Replacements in a nanobody against a DUF3791 domain-containing protein

The target, a DUF3791 domain-containing protein from Methanomethylophilus alvi: MTELNPKKVSEYVIAAFSEAHGMSVSDAREFIDRYGGTEYIERCYKSFAHMMAPDMVNTLRRHIEWAGGTCPPIVRTDI

The starting nanobody, numbered sequentially along its chain: QVQLQESGGGLVQPGGSLRLSCAASGTPIVFITMGWYRQAPGKERELVASIDSDDNIEYAESVEGRFTISRDNVKNTLYLQMNSLKPEDTAMYYCRDEDSESWGQGTQVTVSS

The two are predicted to dock like this:
Amino acid sequence: MTELNPKKVSEYVIAAFSEAHGMSVSDAREFIDRYGGTEYIERCYKSFAHMMAPDMVNTLRRHIEWAGGTCPPIVRTDI
Amino acid sequence: QVQLQESGGGLVQPGGSLRLSCAASGTPIVFITMGWYRQAPGKERELVASIDSDDNIEYAESVEGRFTISRDNVKNTLYLQMNSLKPEDTAMYYCRDEDSESWGQGTQVTVSS
Repeated sequence: MTELNPKKVSEYVIAAFSEAHGMSVSDAREFIDRYGGTEYIERCYKSFAHMMAPDMVNTLRRHIEWAGGTCPPIVRTDI
Repeated sequence: QVQLQESGGGLVQPGGSLRLSCAASGTPIVFITMGWYRQAPGKERELVASIDSDDNIEYAESVEGRFTISRDNVKNTLYLQMNSLKPEDTAMYYCRDEDSESWGQGTQVTVSS
């Protein structure tokens, strides 16, 4: 029996963001949290759970930029 | 739409080992229940092992202690490590997305001397 958990989704997306940008997970979490990104992922977790990792990362990048942040360049594109 | 592709099957002697892979695309498998099934000629498909999104694992009694299901969330790939293989393990092995009920095309495992 499979149950989606918003925190499990946000942890997965944060890890994918960390990988895509060549940052530590802790640095990625701090950056994302600065712009309300974890809360955003968890509010929309069902939609995120249907994306593959590159789409998750790009969706989160758009949120961060909307919230006033500047994302570093993507350095890793493999899934 | 989930797409599943099995690989890693082959011919092996009794007591040998194989590692099956199931590359998934279209959805992250970390959030769904995945399973390995097998089907010998003339028999029905039977569940071998399953893993859910909370890492709860089930094994068929016939393989428990010899087979290990796992996944790599980065590669979006499900695995079946098969040790101490027996002739009765000979079958076509399929991975399945239990949530969408999608099947891969299968990989043949043959255990014979």

All structures and binding effects here are computed, and none is measured.

Trial 1 makes T27M+F31M in CDR1 and S53Q in CDR2, and the variant is a worse predicted binder than its parent, the starting design. Neither can be placed reliably on the target, so contacts cannot explain the loss.

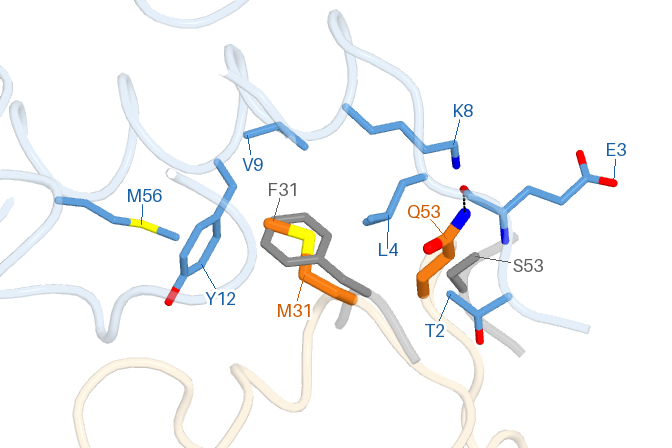
F31M and S53Q near target Leu4, Lys8, Val9 and Tyr12, with old side chains gray, new ones orange and target residues blue. Each close-up shows one of several predicted models, with close polar atoms joined by dashes; the description keeps to bonds found in a majority of the models.

In trial 2, the E58K variant is predicted to bind about as well as the parent. The replacement reverses a charge in CDR2, but Lys58 finds no lasting contact with the target. The parent stays.

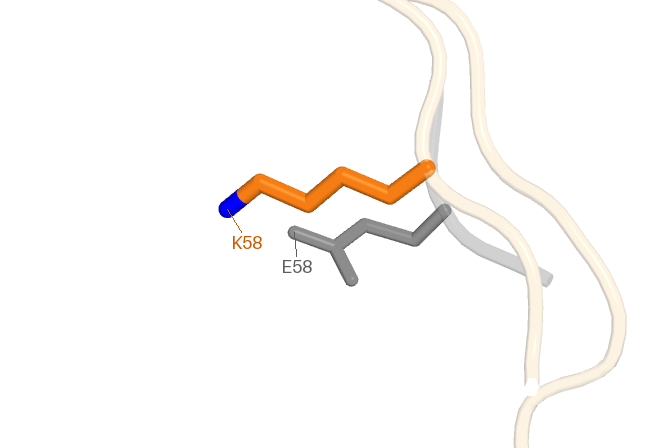
E58K, with no target residue near enough to draw.

Trial 3 introduces F31E+D52I+D99R, one replacement in each CDR, and produces a loss in predicted binding. All three alter charge, but the binding mode remains uncertain and no cause can be assigned.

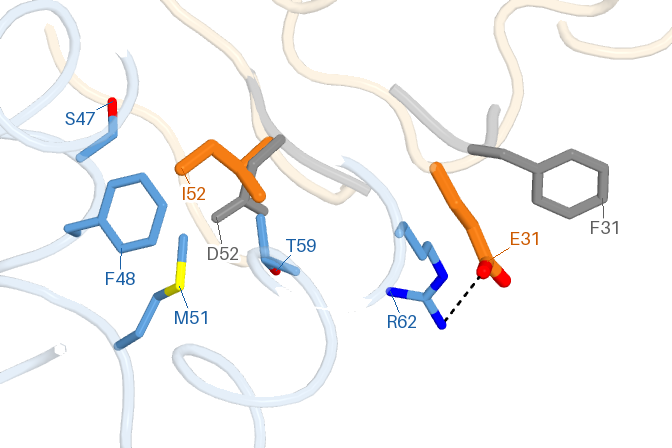
F31E and D52I near target Phe48, Met51 and Arg62, with the old binder laid onto the new pose.

In trial 4, the computed affinity with D99A roughly equals the parent's. Removing this CDR3 carboxylate leaves the docking unresolved, and the replacement is not kept.

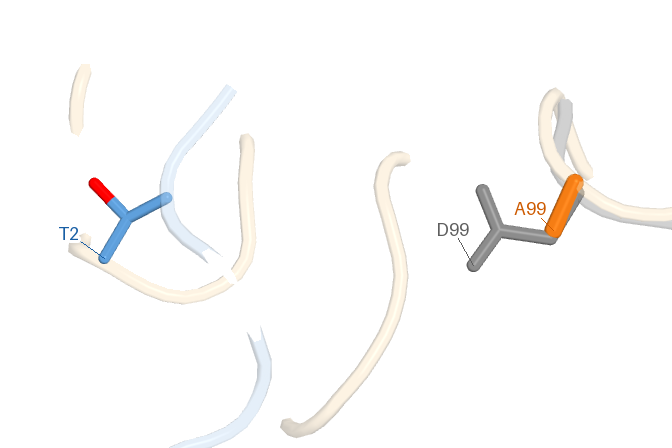
D99A beside target Thr2.

Trial 5, D52S+D54P+D99T, is a downgrade to predicted binding. It strips acidic side chains from CDR2 and CDR3, but there are no dependable contacts to show why that hurts.

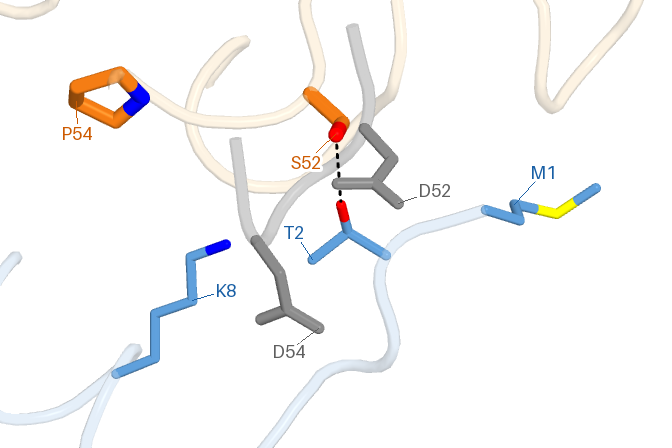
D52S and D54P near target Met1, Thr2 and Lys8.

In trial 6, the P28T variant is a worse predicted binder than the parent. Proline restricts the backbone, so threonine may loosen CDR1, though neither design has a pose firm enough to check this.

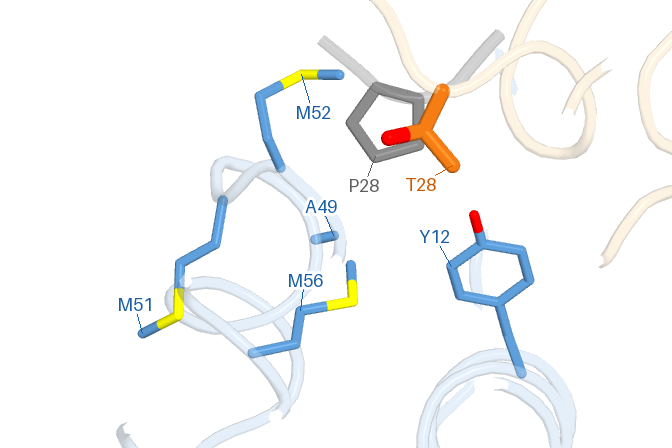
P28T near target Tyr12, Met51 and Met56.

In trial 7, the T27Y+F31L+T33L variant is predicted to bind better and becomes the parent. A well-defined complex now appears, with all three CDR1 replacements at the interface. Tyr27 rests against the target's loop residues His50 and Met51, Leu31 against its helical Lys8, Val9 and Tyr12, and Leu33 against its N-terminal Met1. These partners offer rings and aliphatic chains, so burial of nonpolar surface is a likely reason, although no single replacement can take the credit.

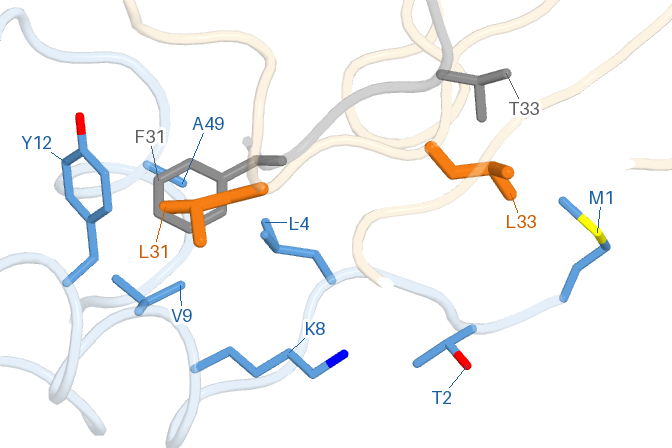
F31L and T33L near target Met1, Lys8, Val9 and Tyr12.

Trial 8 introduces L33Y+S50V+I57L and produces a large loss in predicted binding. In the parent, Leu33 lies against target Met1, while Ser50 and Ile57 only graze it. The variant has no reliable pose. Reshaping three neighbors of one methionine may crowd it, but their effects cannot be separated.

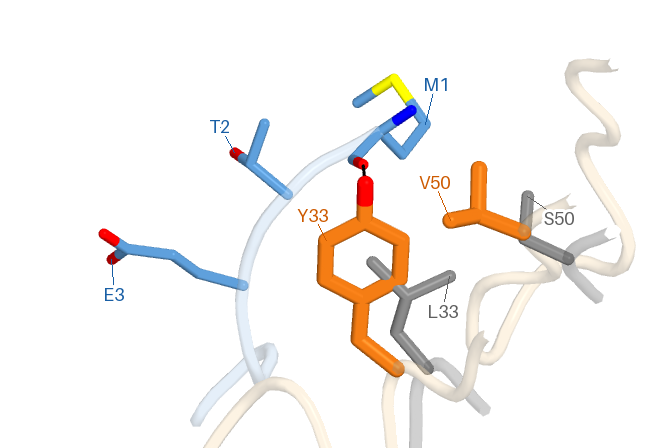
L33Y and S50V near target Met1, Thr2 and Glu3.

In trial 9, the computed affinity with G26Y+E58K+E101G exceeds the parent's, and all three are carried forward. Gly26 in CDR1 had a backbone hydrogen bond with target Met52, whereas Tyr26 only brushes target His50, Met51 and Met52. Position 58 touches target Met1 as either glutamate or lysine, and position 101 in CDR3 has no steady partner before or after. These contacts do not explain the gain.

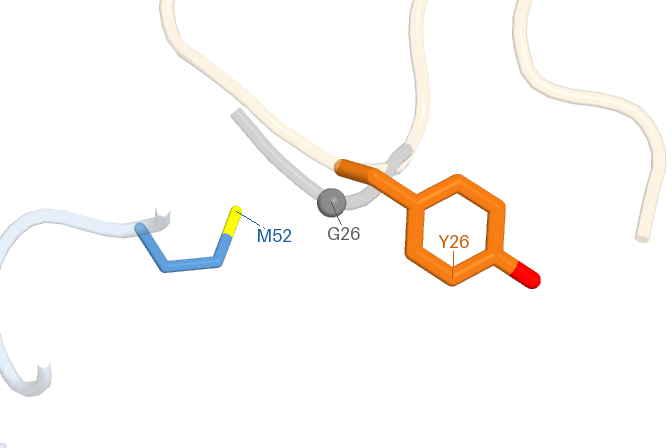
G26Y beside target Met52.

Trial 10, V30L+L31W+D99Y, is a large downgrade to predicted binding. The parent sets Val30 against target Tyr12 and Leu31 against the same helix, while Asp99 touches target Leu4 and hydrogen-bonds to its backbone. Every replacement adds bulk, and the pose becomes uncertain, perhaps because the larger side chains do not fit.

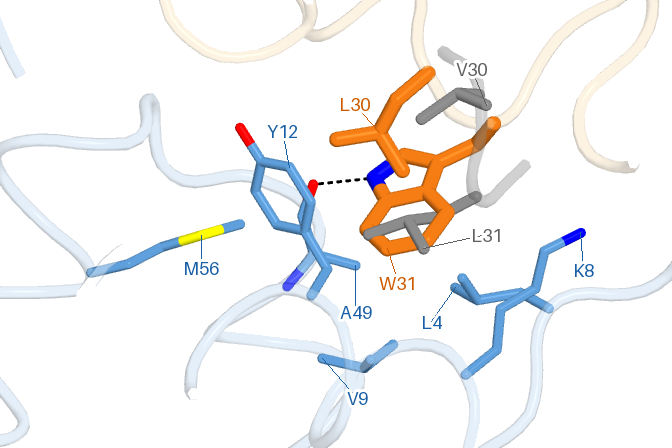
L31W and V30L near target Lys8, Val9 and Tyr12.

In trial 11, the Y27M variant is a far worse predicted binder than the parent. Tyr27 lay against target His50 and Met51, and with methionine the complex is no longer well defined. This single replacement suggests that hydrophobicity is not enough here, and that the flat, rigid ring or its hydroxyl matters.

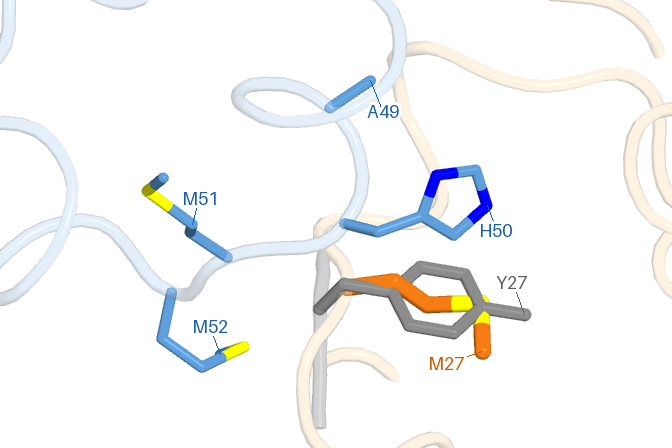
Y27M near target His50, Met51 and Met52.

In trial 12, the Y26D variant is predicted to bind about as well, and the parent stays. Aspartate skims target His50, Met51 and Met52 just as tyrosine does. That such different side chains are interchangeable suggests position 26 sits at the rim of the interface.

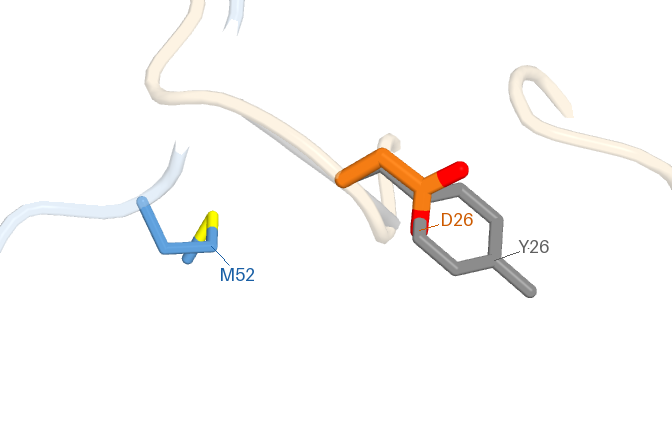
Y26D beside target Met52.

Trial 13 introduces Y26G+P28L+L33F and produces a large loss in predicted binding. The parent's Pro28 nestles against target Tyr12 and Met56, and Leu33 against Met1, but the variant cannot be placed with confidence. Gly26 was compatible with a defined complex in trial 7, so suspicion falls more on losing the proline or putting an aromatic ring at 33.

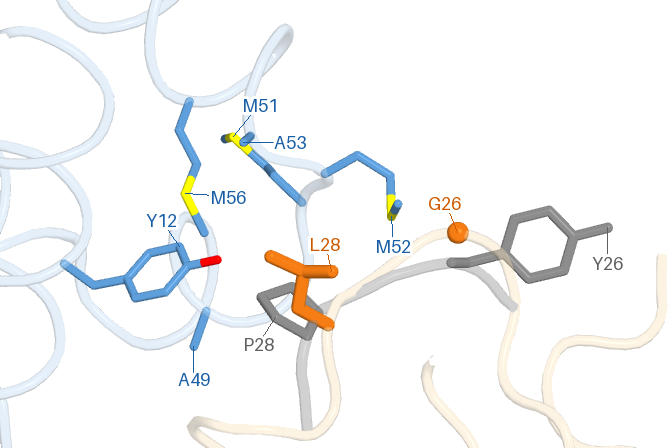
P28L and Y26G near target Tyr12, Met52 and Met56.

In trial 14, the computed affinity with D52G falls far below the parent's. Asp52 in CDR2 touched target Met1 and Thr2 and hydrogen-bonded to the Thr2 backbone. Glycine keeps no steady contact, and the binder's Asp99 also loses its hydrogen bond to target Leu4. The Asp52 side chain appears to help hold the target's N-terminal segment in place.

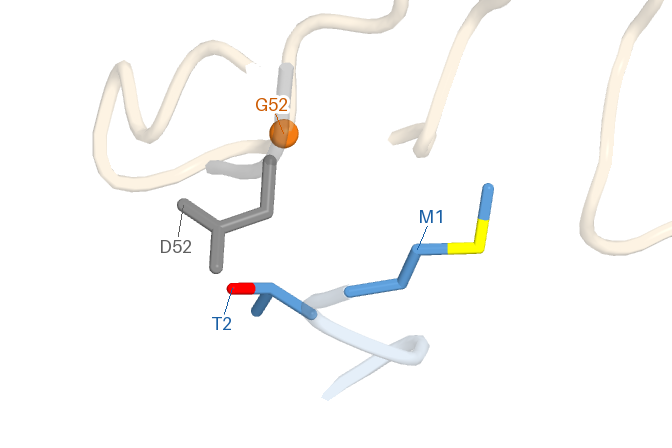
D52G near target Met1 and Thr2.

Trial 15, Y26H+L31M+S53D, is a large downgrade to predicted binding, with no trustworthy pose. In the parent, Tyr26 is peripheral and Ser53 only grazes target Lys8, so an acid near that lysine might have helped. Trading the well-seated, branched Leu31 for flexible methionine is a plausible cause, but it is not isolated.

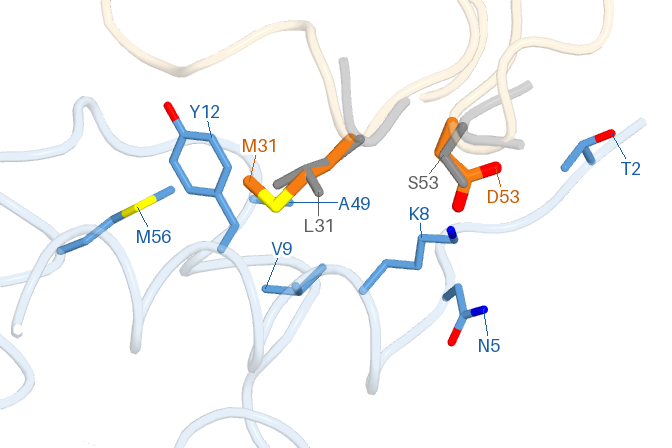
L31M and S53D near target Lys8, Val9 and Tyr12.

In trial 16, the Y26L+L31I+D97A variant is a far worse predicted binder, and its placement is uncertain. Besides changing the rim position, it removes the CDR3 carboxylate of Asp97, which hydrogen-bonded to target His50. It also shifts the branch point of the side chain facing target Lys8, Val9 and Tyr12. Either change could be responsible.

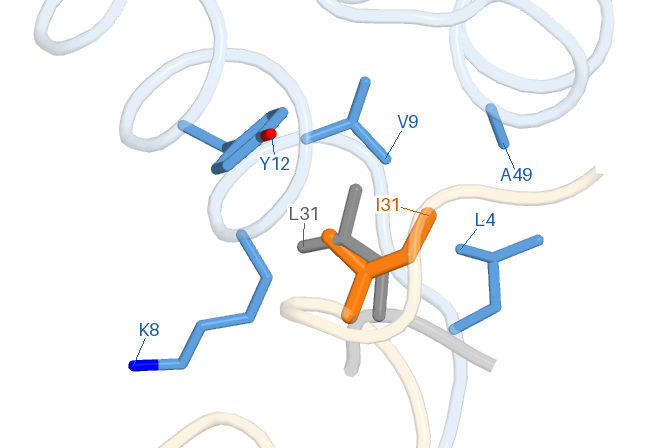
L31I near target Lys8, Val9 and Tyr12.

In trial 17, the Y27R+L31T+S53T variant is predicted to bind far worse. A charged chain replaces the ring against target His50 and Met51, and a small polar residue replaces the leucine against the helix. The pose dissolves, probably owing more to these changes than to the mild one at 53, on the fringe of target Lys8.

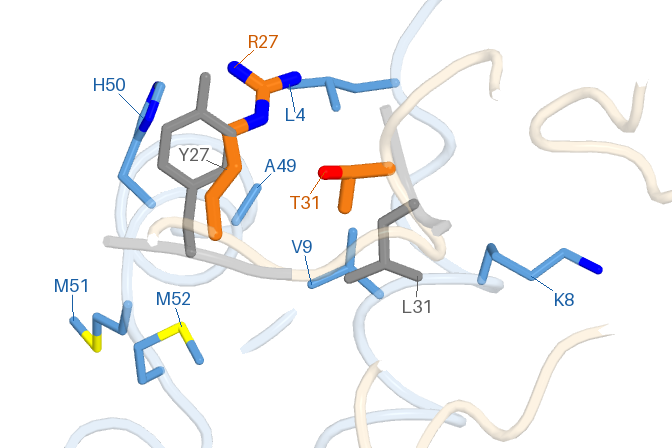
L31T and Y27R near target Lys8, Val9, His50 and Met51.

Trial 18 introduces D99A into the current parent, produces a gain in predicted binding, and is kept. Ala99 gives up the hydrogen bond to the target's Leu4 backbone but stays against Leu4 and now touches Glu3. Elsewhere, the binder's Ile32 meets target His50 and Leu33 forms a backbone hydrogen bond with target Glu3, while Asp52 loses its bond and contact with target Thr2. A small, uncharged side chain may let the N-terminal segment resettle without an acid next to Glu3. The same replacement was neutral in trial 4, presumably because that parent had no settled interface to refine.

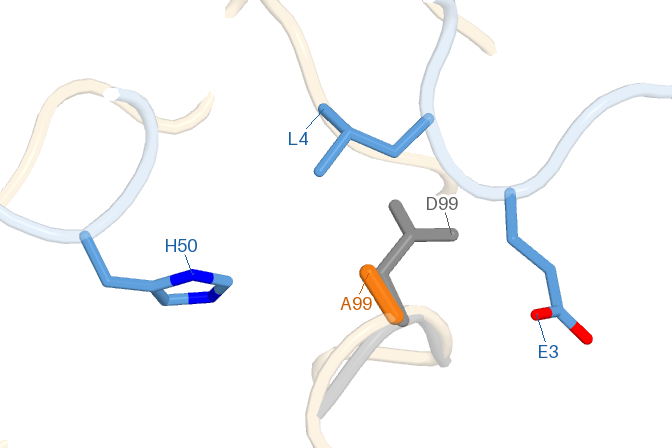
D99A near target Glu3, Leu4 and His50.

The best design overall carries G26Y+T27Y+F31L+T33L+E58K+D99A+E101G. It has a confidently modelled interface and is predicted to bind far better than the start.

Its sequence: QVQLQESGGGLVQPGGSLRLSCAASYYPIVLILMGWYRQAPGKERELVASIDSDDNIKYAESVEGRFTISRDNVKNTLYLQMNSLKPEDTAMYYCRDEASGSWGQGTQVTVSS

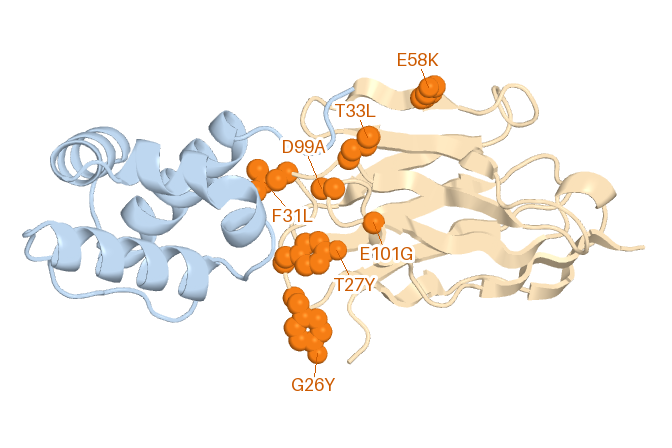
The whole final complex, with the target pale blue, the binder pale orange and side chains that differ from the start as orange spheres.

For this target, the predictions favor a largely nonpolar CDR1 spanning the N-terminus, the Lys8 to Tyr12 helix and the His50 loop. Binder position 27 prefers tyrosine against target His50 and Met51. Pro28 and Val30 cover target Tyr12, with Pro28 also reaching Met56, and Ile32 meets His50. Leucine is favored at 31, against the helix, and at 33, along target Met1 to Glu3, although neither position was varied alone.

Around this core, the predictions favor keeping Asp52, which joins Asn56 against target Met1, and a small, neutral alanine at 99 beside target Glu3 and Leu4. The binder's Asp54 forms a salt bridge with target Lys8, and its Asp97 hydrogen-bonds to target His50, which Ser100 also touches, but these contributions were not tested singly. Position 26 accepts either tyrosine or aspartate.

The clearest things to avoid are methionine at 27 and glycine at 52. Replacing Pro28 or Leu31, or putting an aromatic residue at 33, also accompanies large predicted losses once the interface has formed, though always alongside other replacements.